Reading a nanobody's contacts on a phage tail protein, one swap at a time

The target is a phage tail protein.
Target sequence: MATTCRTADGDMLDSLCYHVYGHLLGCVEATLDANPGLADEQQPFRAGLLISFPDMPVVNVEQVRLWD
Starting nanobody, the first reference, numbered like the target straight along its chain: QVQLVESGGGPVEAGGSLRLSCAASGRTSSINLMAWFRQAPGKEREFLSVLSLRLDMESIADSVKGRFTMSRDPAKITVYLQMNGLKPEDTAVYYCAASRRRHLTHSGRLSAYDDWGQGTQVTVSS
The structures and the binding changes below are a computational model's predictions; none of them has been observed in an experiment.

1. What happens when the nanobody takes M57I/R102T? Met57, in CDR2, packs on the target's Cys5, Leu16, His19, Val20 and Phe53, while Arg102, in CDR3, only grazes His19. The double swap is predicted to diminish binding, so the reference stays as it is. Ile57 still packs on Cys5, His19 and Val20 but loses Leu16 and Phe53, and the backbone of Thr102 hydrogen-bonds to His19. The binder's Asp56 also loses its contacts with the target's Arg6, including a salt bridge. Ile is shorter than Met, which may explain its reduced reach, but the pair does not show which swap matters.

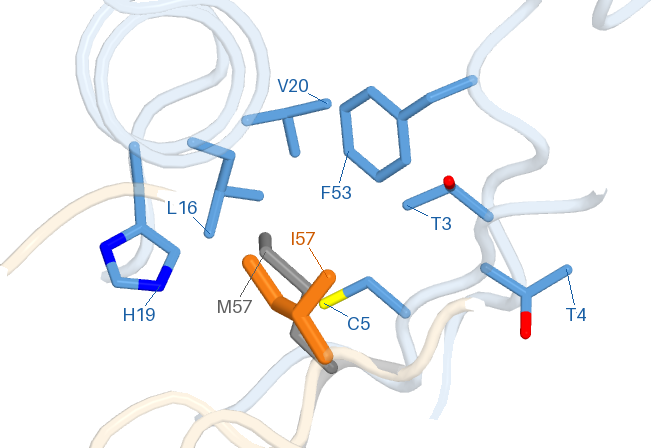
M57I in CDR2, with the old side chain in gray, the new one in orange and target residues including Leu16, His19 and Phe53 in blue. Dashes in these pictures mark polar contacts in a single prediction; some don't hold up in repeat predictions, and the text doesn't count them.

2. Does E58T/H103Q help or hurt? In CDR2, Glu58 pairs backbone to backbone with the target's Thr4; in CDR3, His103 packs on His19 and Gly22. Predicted affinity is about the same, and neither swap is carried forward. Thr58 keeps the backbone pairing, and Gln103 trades Gly22 for Tyr18 while staying on His19. Elsewhere, the binder's Thr105 loses its backbone hydrogen bond with Val20. At position 58, the unchanged result probably reflects a contact made by the backbone, which either side chain allows.

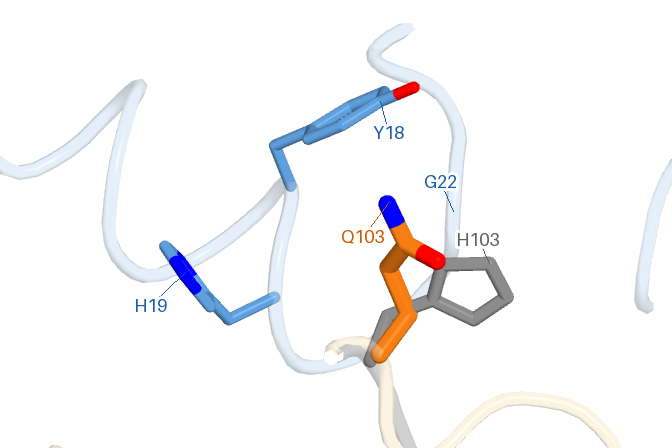
H103Q in CDR3, beside the target's Tyr18, His19 and Gly22.

3. Can large aromatic side chains serve in D56F/L104W? Asp56 pairs with Arg6 through the backbone, packs on it and forms a salt bridge with it. Leu104, in CDR3, pairs with the backbone of His19 and packs on Val20. The model sees no real change in binding, and the reference stands. Phe56 keeps the backbone bond and the packing but not the salt bridge. Trp104 keeps its backbone bond and now packs on Thr3, His19 and Val20, while the binder's His103 loses both its contacts and Met57 loses Phe53. Perhaps the larger surface of Trp offsets what is lost, though the two swaps are not separated.

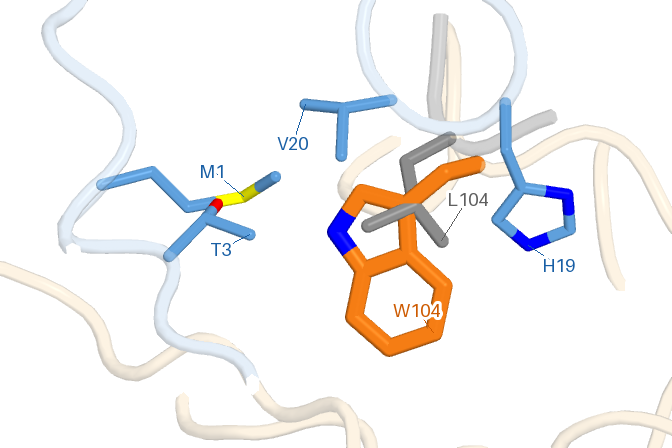
L104W in CDR3, with the target's Met1, Thr3, His19 and Val20.

4. How does the interface take a new charge in R54K/S59D? Arg54, in CDR2, has no steady contact with the target. Ser59, at the far end of the same loop, packs on Met1 and Thr3 and hydrogen-bonds to Thr3. This mutant is predicted to destabilize the complex severely, and the reference is kept. The model no longer settles on a binding arrangement it trusts, so there are no new contacts to read. Lys54 preserves the positive charge, so the negative charge of Asp59, in place of a small neutral side chain, is the likelier problem, though this is not isolated.

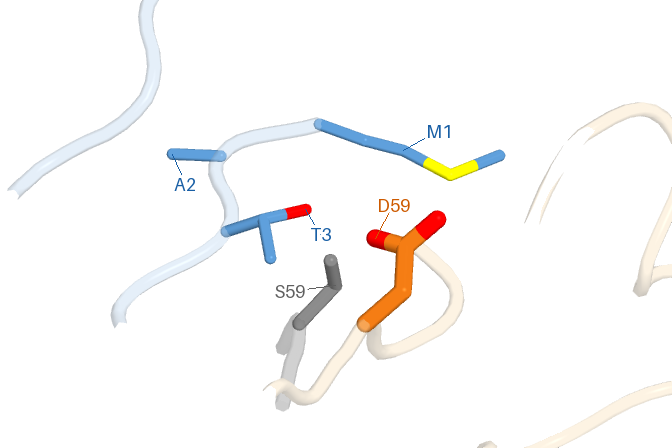
S59D in CDR2, near the target's Met1, Ala2 and Thr3.

5. What if three positions turn hydrophobic at once, as R54F/M57F/T105I? Arg54 touches nothing steadily, and Met57 packs across Cys5, Leu16, His19, Val20 and Phe53. Thr105, in CDR3, pairs with the backbone of Val20, and its side chain hydrogen-bonds to the backbone of Tyr21 and Gly22. Predicted binding is far weaker, and the reference does not move. Again the model gives no dependable pose, so the fate of each contact is unknown. All three new side chains are bulky and nonpolar, and poor fit is a reasonable suspicion, but no single swap can be blamed.

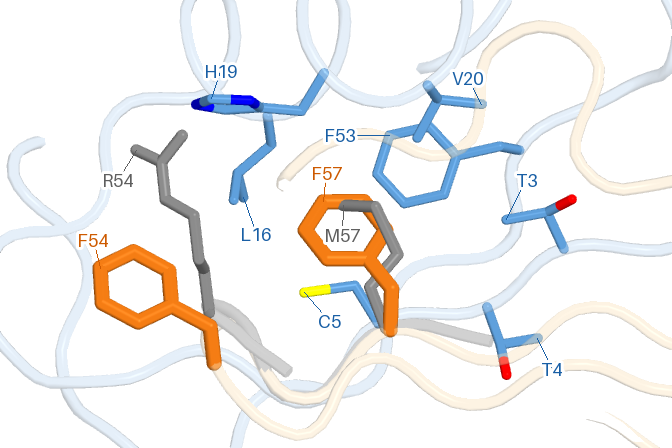
M57F and R54F in CDR2, with target residues including Cys5, Leu16, His19 and Phe53.

6. Does CDR3 have room for R102Q/L104Y/T105W? Arg102 only brushes His19, Leu104 pairs with His19 and packs on Val20, and Thr105 holds Val20, Tyr21 and Gly22 through hydrogen bonds. Predicted affinity is lower, and all three swaps are dropped. Gln102 has no steady contact, and Tyr104 is left with only slight contact to His19 and Val20. Trp105 packs on Tyr21 and Gly22 but has none of Thr105's hydrogen bonds. The binder's Met57 also loses His19, and His103 loses Gly22. The size of the new aromatics may push the loop out of its backbone pairing.

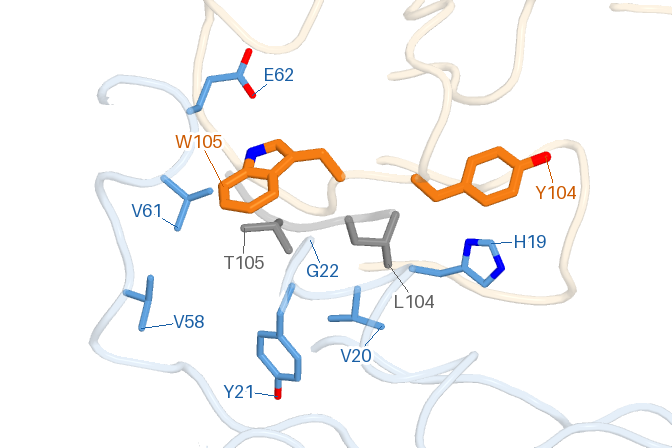
T105W and L104Y in CDR3, with the old binder laid onto the new pose and target residues including His19, Val20, Tyr21 and Gly22.

7. Would rings suit these loops better, as in R54H/S59H/R102Y? In the reference, Arg54 makes no steady contact, Ser59 packs on Met1 and Thr3 with a hydrogen bond to Thr3, and Arg102 just reaches His19. The triple swap is predicted to diminish binding greatly, so the reference remains. No trustworthy arrangement comes out of the model, and the new contacts cannot be described. His59 is much larger than Ser59, which may not suit a close contact with Thr3, but the other two swaps could also contribute.

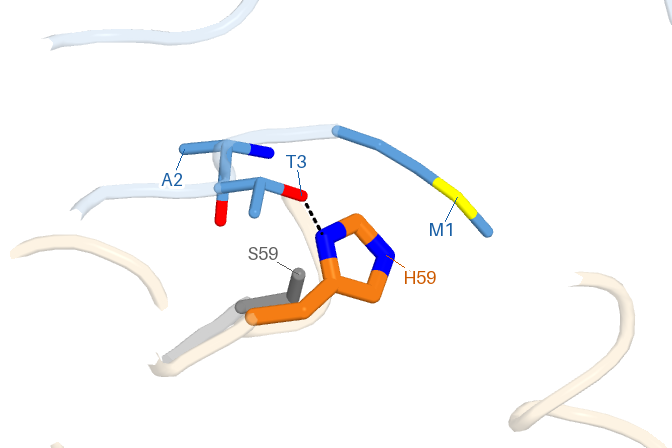
S59H in CDR2, near the target's Met1, Ala2 and Thr3.

8. What does L55I/H103Q do? Leu55, in CDR2, packs on His19, and His103 packs on His19 and Gly22. Predicted binding is stronger, and this mutant, with Ile55 and Gln103, becomes the new reference. Ile55 still packs on His19, while Gln103 keeps both old contacts and adds Tyr18. Gln is flexible and polar, which may help it reach along this stretch. Still, H103Q brings no gain beside E58T in the second mutant, so the credit may belong to Ile55 or to the pair.

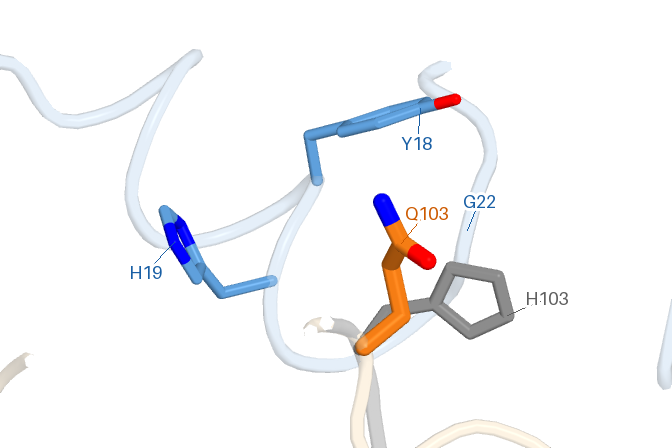
H103Q in CDR3, with the target's Tyr18, His19 and Gly22.

9. How much does length matter at position 103, tested by Q103N alone? Gln103 now packs on Tyr18, His19 and Gly22. The computed binding barely differs, and Gln103 stays in the reference. Asn103 packs only on His19, as its shorter side chain would suggest, and the binder's His106 loses its contact with Val58. The lost contacts appear to carry little weight in the prediction.

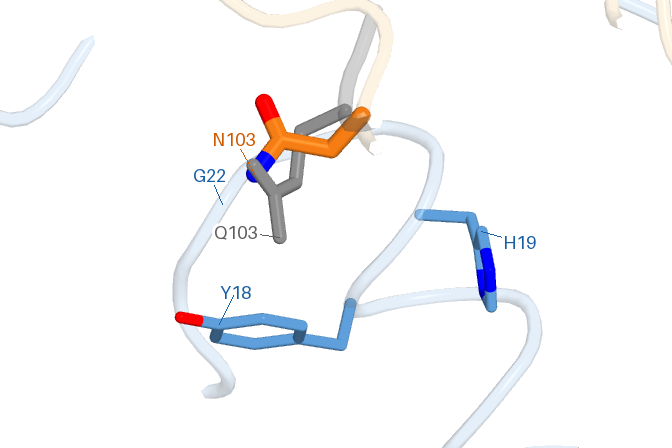
Q103N in CDR3, with the target's Tyr18, His19 and Gly22.

10. And D56Y/T105S? Asp56 holds Arg6 by a backbone bond, packing and a salt bridge. Thr105 pairs with the backbone of Val20, and its side chain hydrogen-bonds to the backbone of Val20, Tyr21 and Gly22. The mutant is predicted to destabilize the complex, and the reference is unchanged. Tyr56 keeps the backbone bond and the packing; Ser105 keeps its backbone bond with Val20 and packs on Tyr21, without the side-chain hydrogen bonds. Tyr cannot supply the negative charge that faces Arg6, which may count against it, but Ser105 is not ruled out.

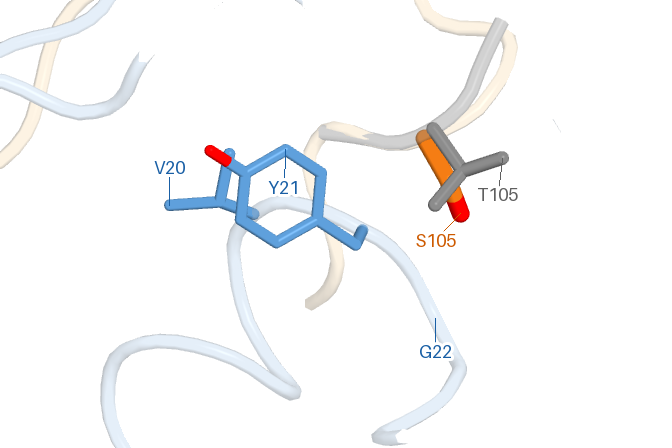
T105S in CDR3, with the target's Val20, Tyr21 and Gly22.

11. What if position 105 loses its hydroxyl altogether, through T105A alone? Thr105 has the same contacts as before: the backbone pairing with Val20 and side-chain hydrogen bonds to the backbone of Val20, Tyr21 and Gly22. The swap is predicted to boost binding, and Ala105 joins the reference. The backbone bond with Val20 survives, the side-chain hydrogen bonds go, and Ala105 packs on Tyr21. A small nonpolar side chain may suit this tight spot better than a polar one, despite the hydrogen bonds given up.

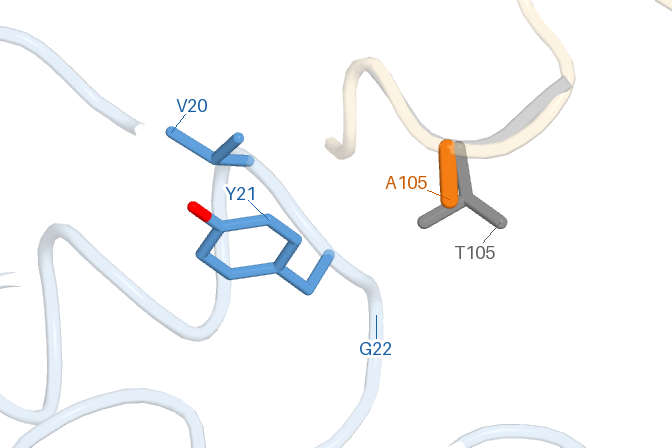
T105A in CDR3, with the target's Val20, Tyr21 and Gly22.

12. Is the charge of Glu58 needed, if E58T is made alone? Glu58 meets the target through its backbone bond with Thr4. Predicted affinity is essentially unchanged, and Glu58 stays for now. Thr58 makes the same backbone bond, so the side chain here probably matters little to the target.

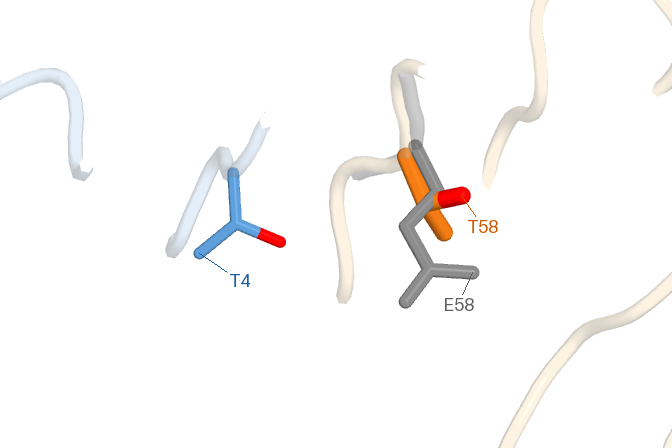
E58T in CDR2, next to the target's Thr4.

13. What does R102T do by itself? Arg102 makes only slight contact with His19. Binding is predicted to hold level, and the swap is not adopted. Thr102 touches His19 just as lightly, though the binder's Leu104 no longer packs on Val20. With so little contact before or after, a flat result is unsurprising.

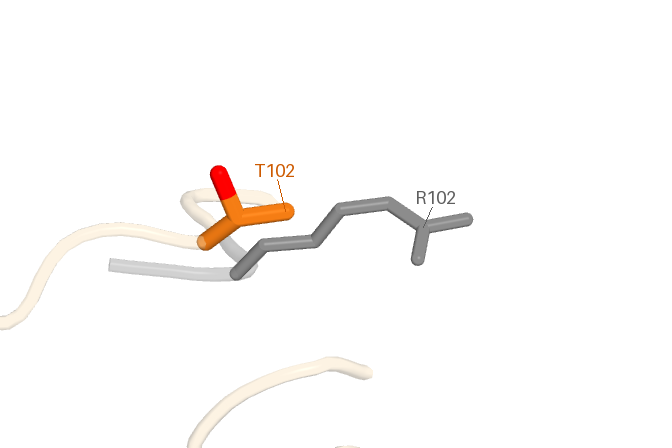
R102T in CDR3, with no target residue close enough to be drawn.

14. Do the milder changes in D56E/L104V, joined by G108Y, leave the interface intact? Asp56 pairs with, packs on and forms a salt bridge with Arg6; Leu104 pairs with His19 and packs on Val20; Gly108, in CDR3, lies just beside Met1. Predicted binding is far weaker, and the reference holds. Glu56 keeps the backbone bond and packing but loses the salt bridge, Val104 keeps only its backbone bond, and Tyr108 packs on Met1. The binder's Gln103 also loses Gly22. These modest losses do not account for so large a drop.

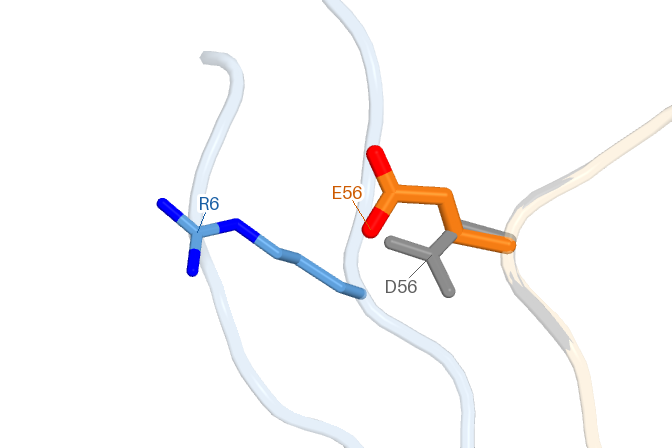
D56E in CDR2, facing the target's Arg6.

15. How does CDR2 respond to I55P/M57I/E58T? Ile55 packs on His19, Met57 spreads over Cys5, Leu16, His19, Val20 and Phe53, and Glu58 pairs with the backbone of Thr4. The triple swap is predicted to stabilize the complex, and all three changes enter the reference. Pro55 packs on Leu16 as well as His19, Ile57 keeps Cys5 and Val20, and Thr58 keeps its backbone bond. Asp56 loses its packing and salt bridge with Arg6, so those contacts are evidently not essential here. Since E58T alone changes nothing, the gain probably lies with compact, nonpolar Pro55, with Ile57, or with the combination.

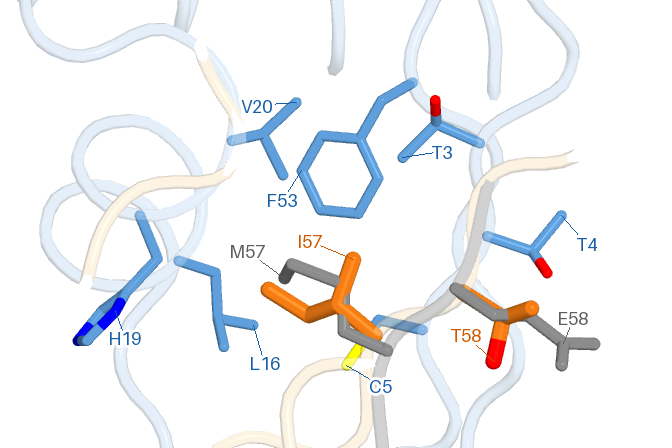
M57I and E58T in CDR2, with target residues including Thr4, Cys5, Leu16, His19 and Phe53.

16. Finally, what follows from I57M/Q103H/A105I? Ile57 packs on Cys5 and Val20, Gln103 on Tyr18, His19 and Gly22, and Ala105 on Tyr21 while pairing with the backbone of Val20. Predicted affinity is lower, and the reference stands. Met57 regains Leu16, His19 and Phe53, yet His103 keeps only His19, and Ile105 packs on Tyr21 and Gly22 without the backbone bond. The bulk of Ile at 105 may cost that pairing, though three swaps act together.

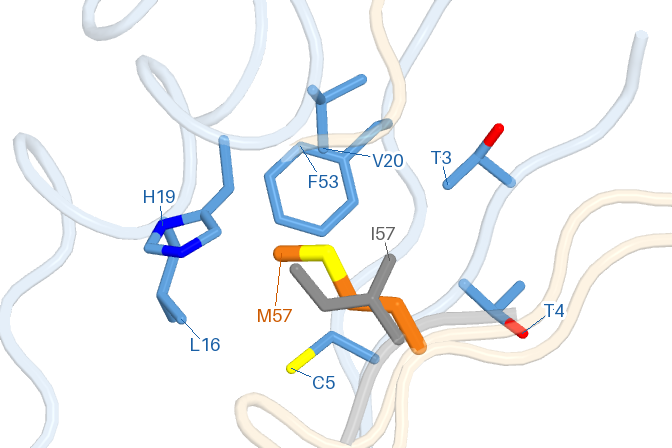
I57M in CDR2, with target residues including Cys5, Leu16, His19, Val20 and Phe53.

The best design overall is the mutant from paragraph 15, which carries L55P/M57I/E58T/H103Q/T105A relative to the start and is predicted to bind far more strongly: QVQLVESGGGPVEAGGSLRLSCAASGRTSSINLMAWFRQAPGKEREFLSVLSLRPDITSIADSVKGRFTMSRDPAKITVYLQMNGLKPEDTAVYYCAASRRRQLAHSGRLSAYDDWGQGTQVTVSS

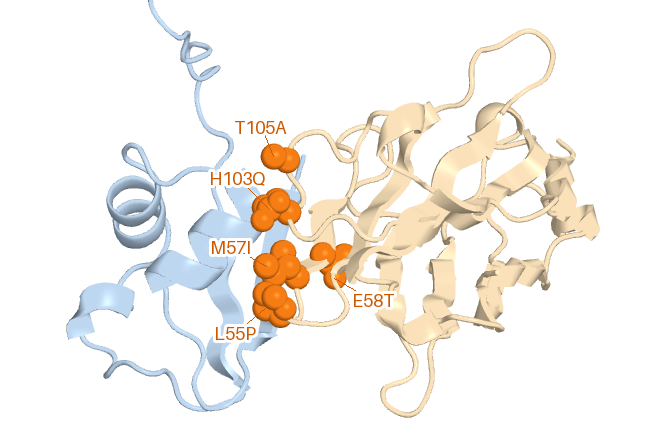
The whole final complex, with the target in pale blue, the binder in pale orange and the side chains that differ from the start as orange spheres.

What does this target want from a binder? The predictions favor two runs of backbone pairing: binder positions 56, 58 and 60 with the target's Arg6, Thr4 and Ala2, and positions 104 and 105 with His19 and Val20. Position 58 tolerates Glu or Thr, since its backbone does the work. Position 105 favors small, nonpolar Ala; Ile and Trp appear only in mutants that lose ground, though always alongside other swaps. Compact nonpolar side chains seem to suit 55 and 57, where Pro and Ile arrive together in the best design. At 103, Gln and Asn perform alike, and a polar, uncharged side chain looks sufficient.

Ser59 is best left small and neutral, as both mutants with Asp or His there fare far worse, each with other changes. Arg54 also deserves keeping: it forms a salt bridge with Asp11 in the final model, and every mutant that replaces it collapses, though never by that swap alone. Asp56 is a less certain case. Its salt bridge with Arg6 is absent from the best design, yet no replacement tried there brings a gain. At 104, Leu remains the safe choice: Trp is tolerated in one pair, while Tyr and Val occur only in weaker combinations.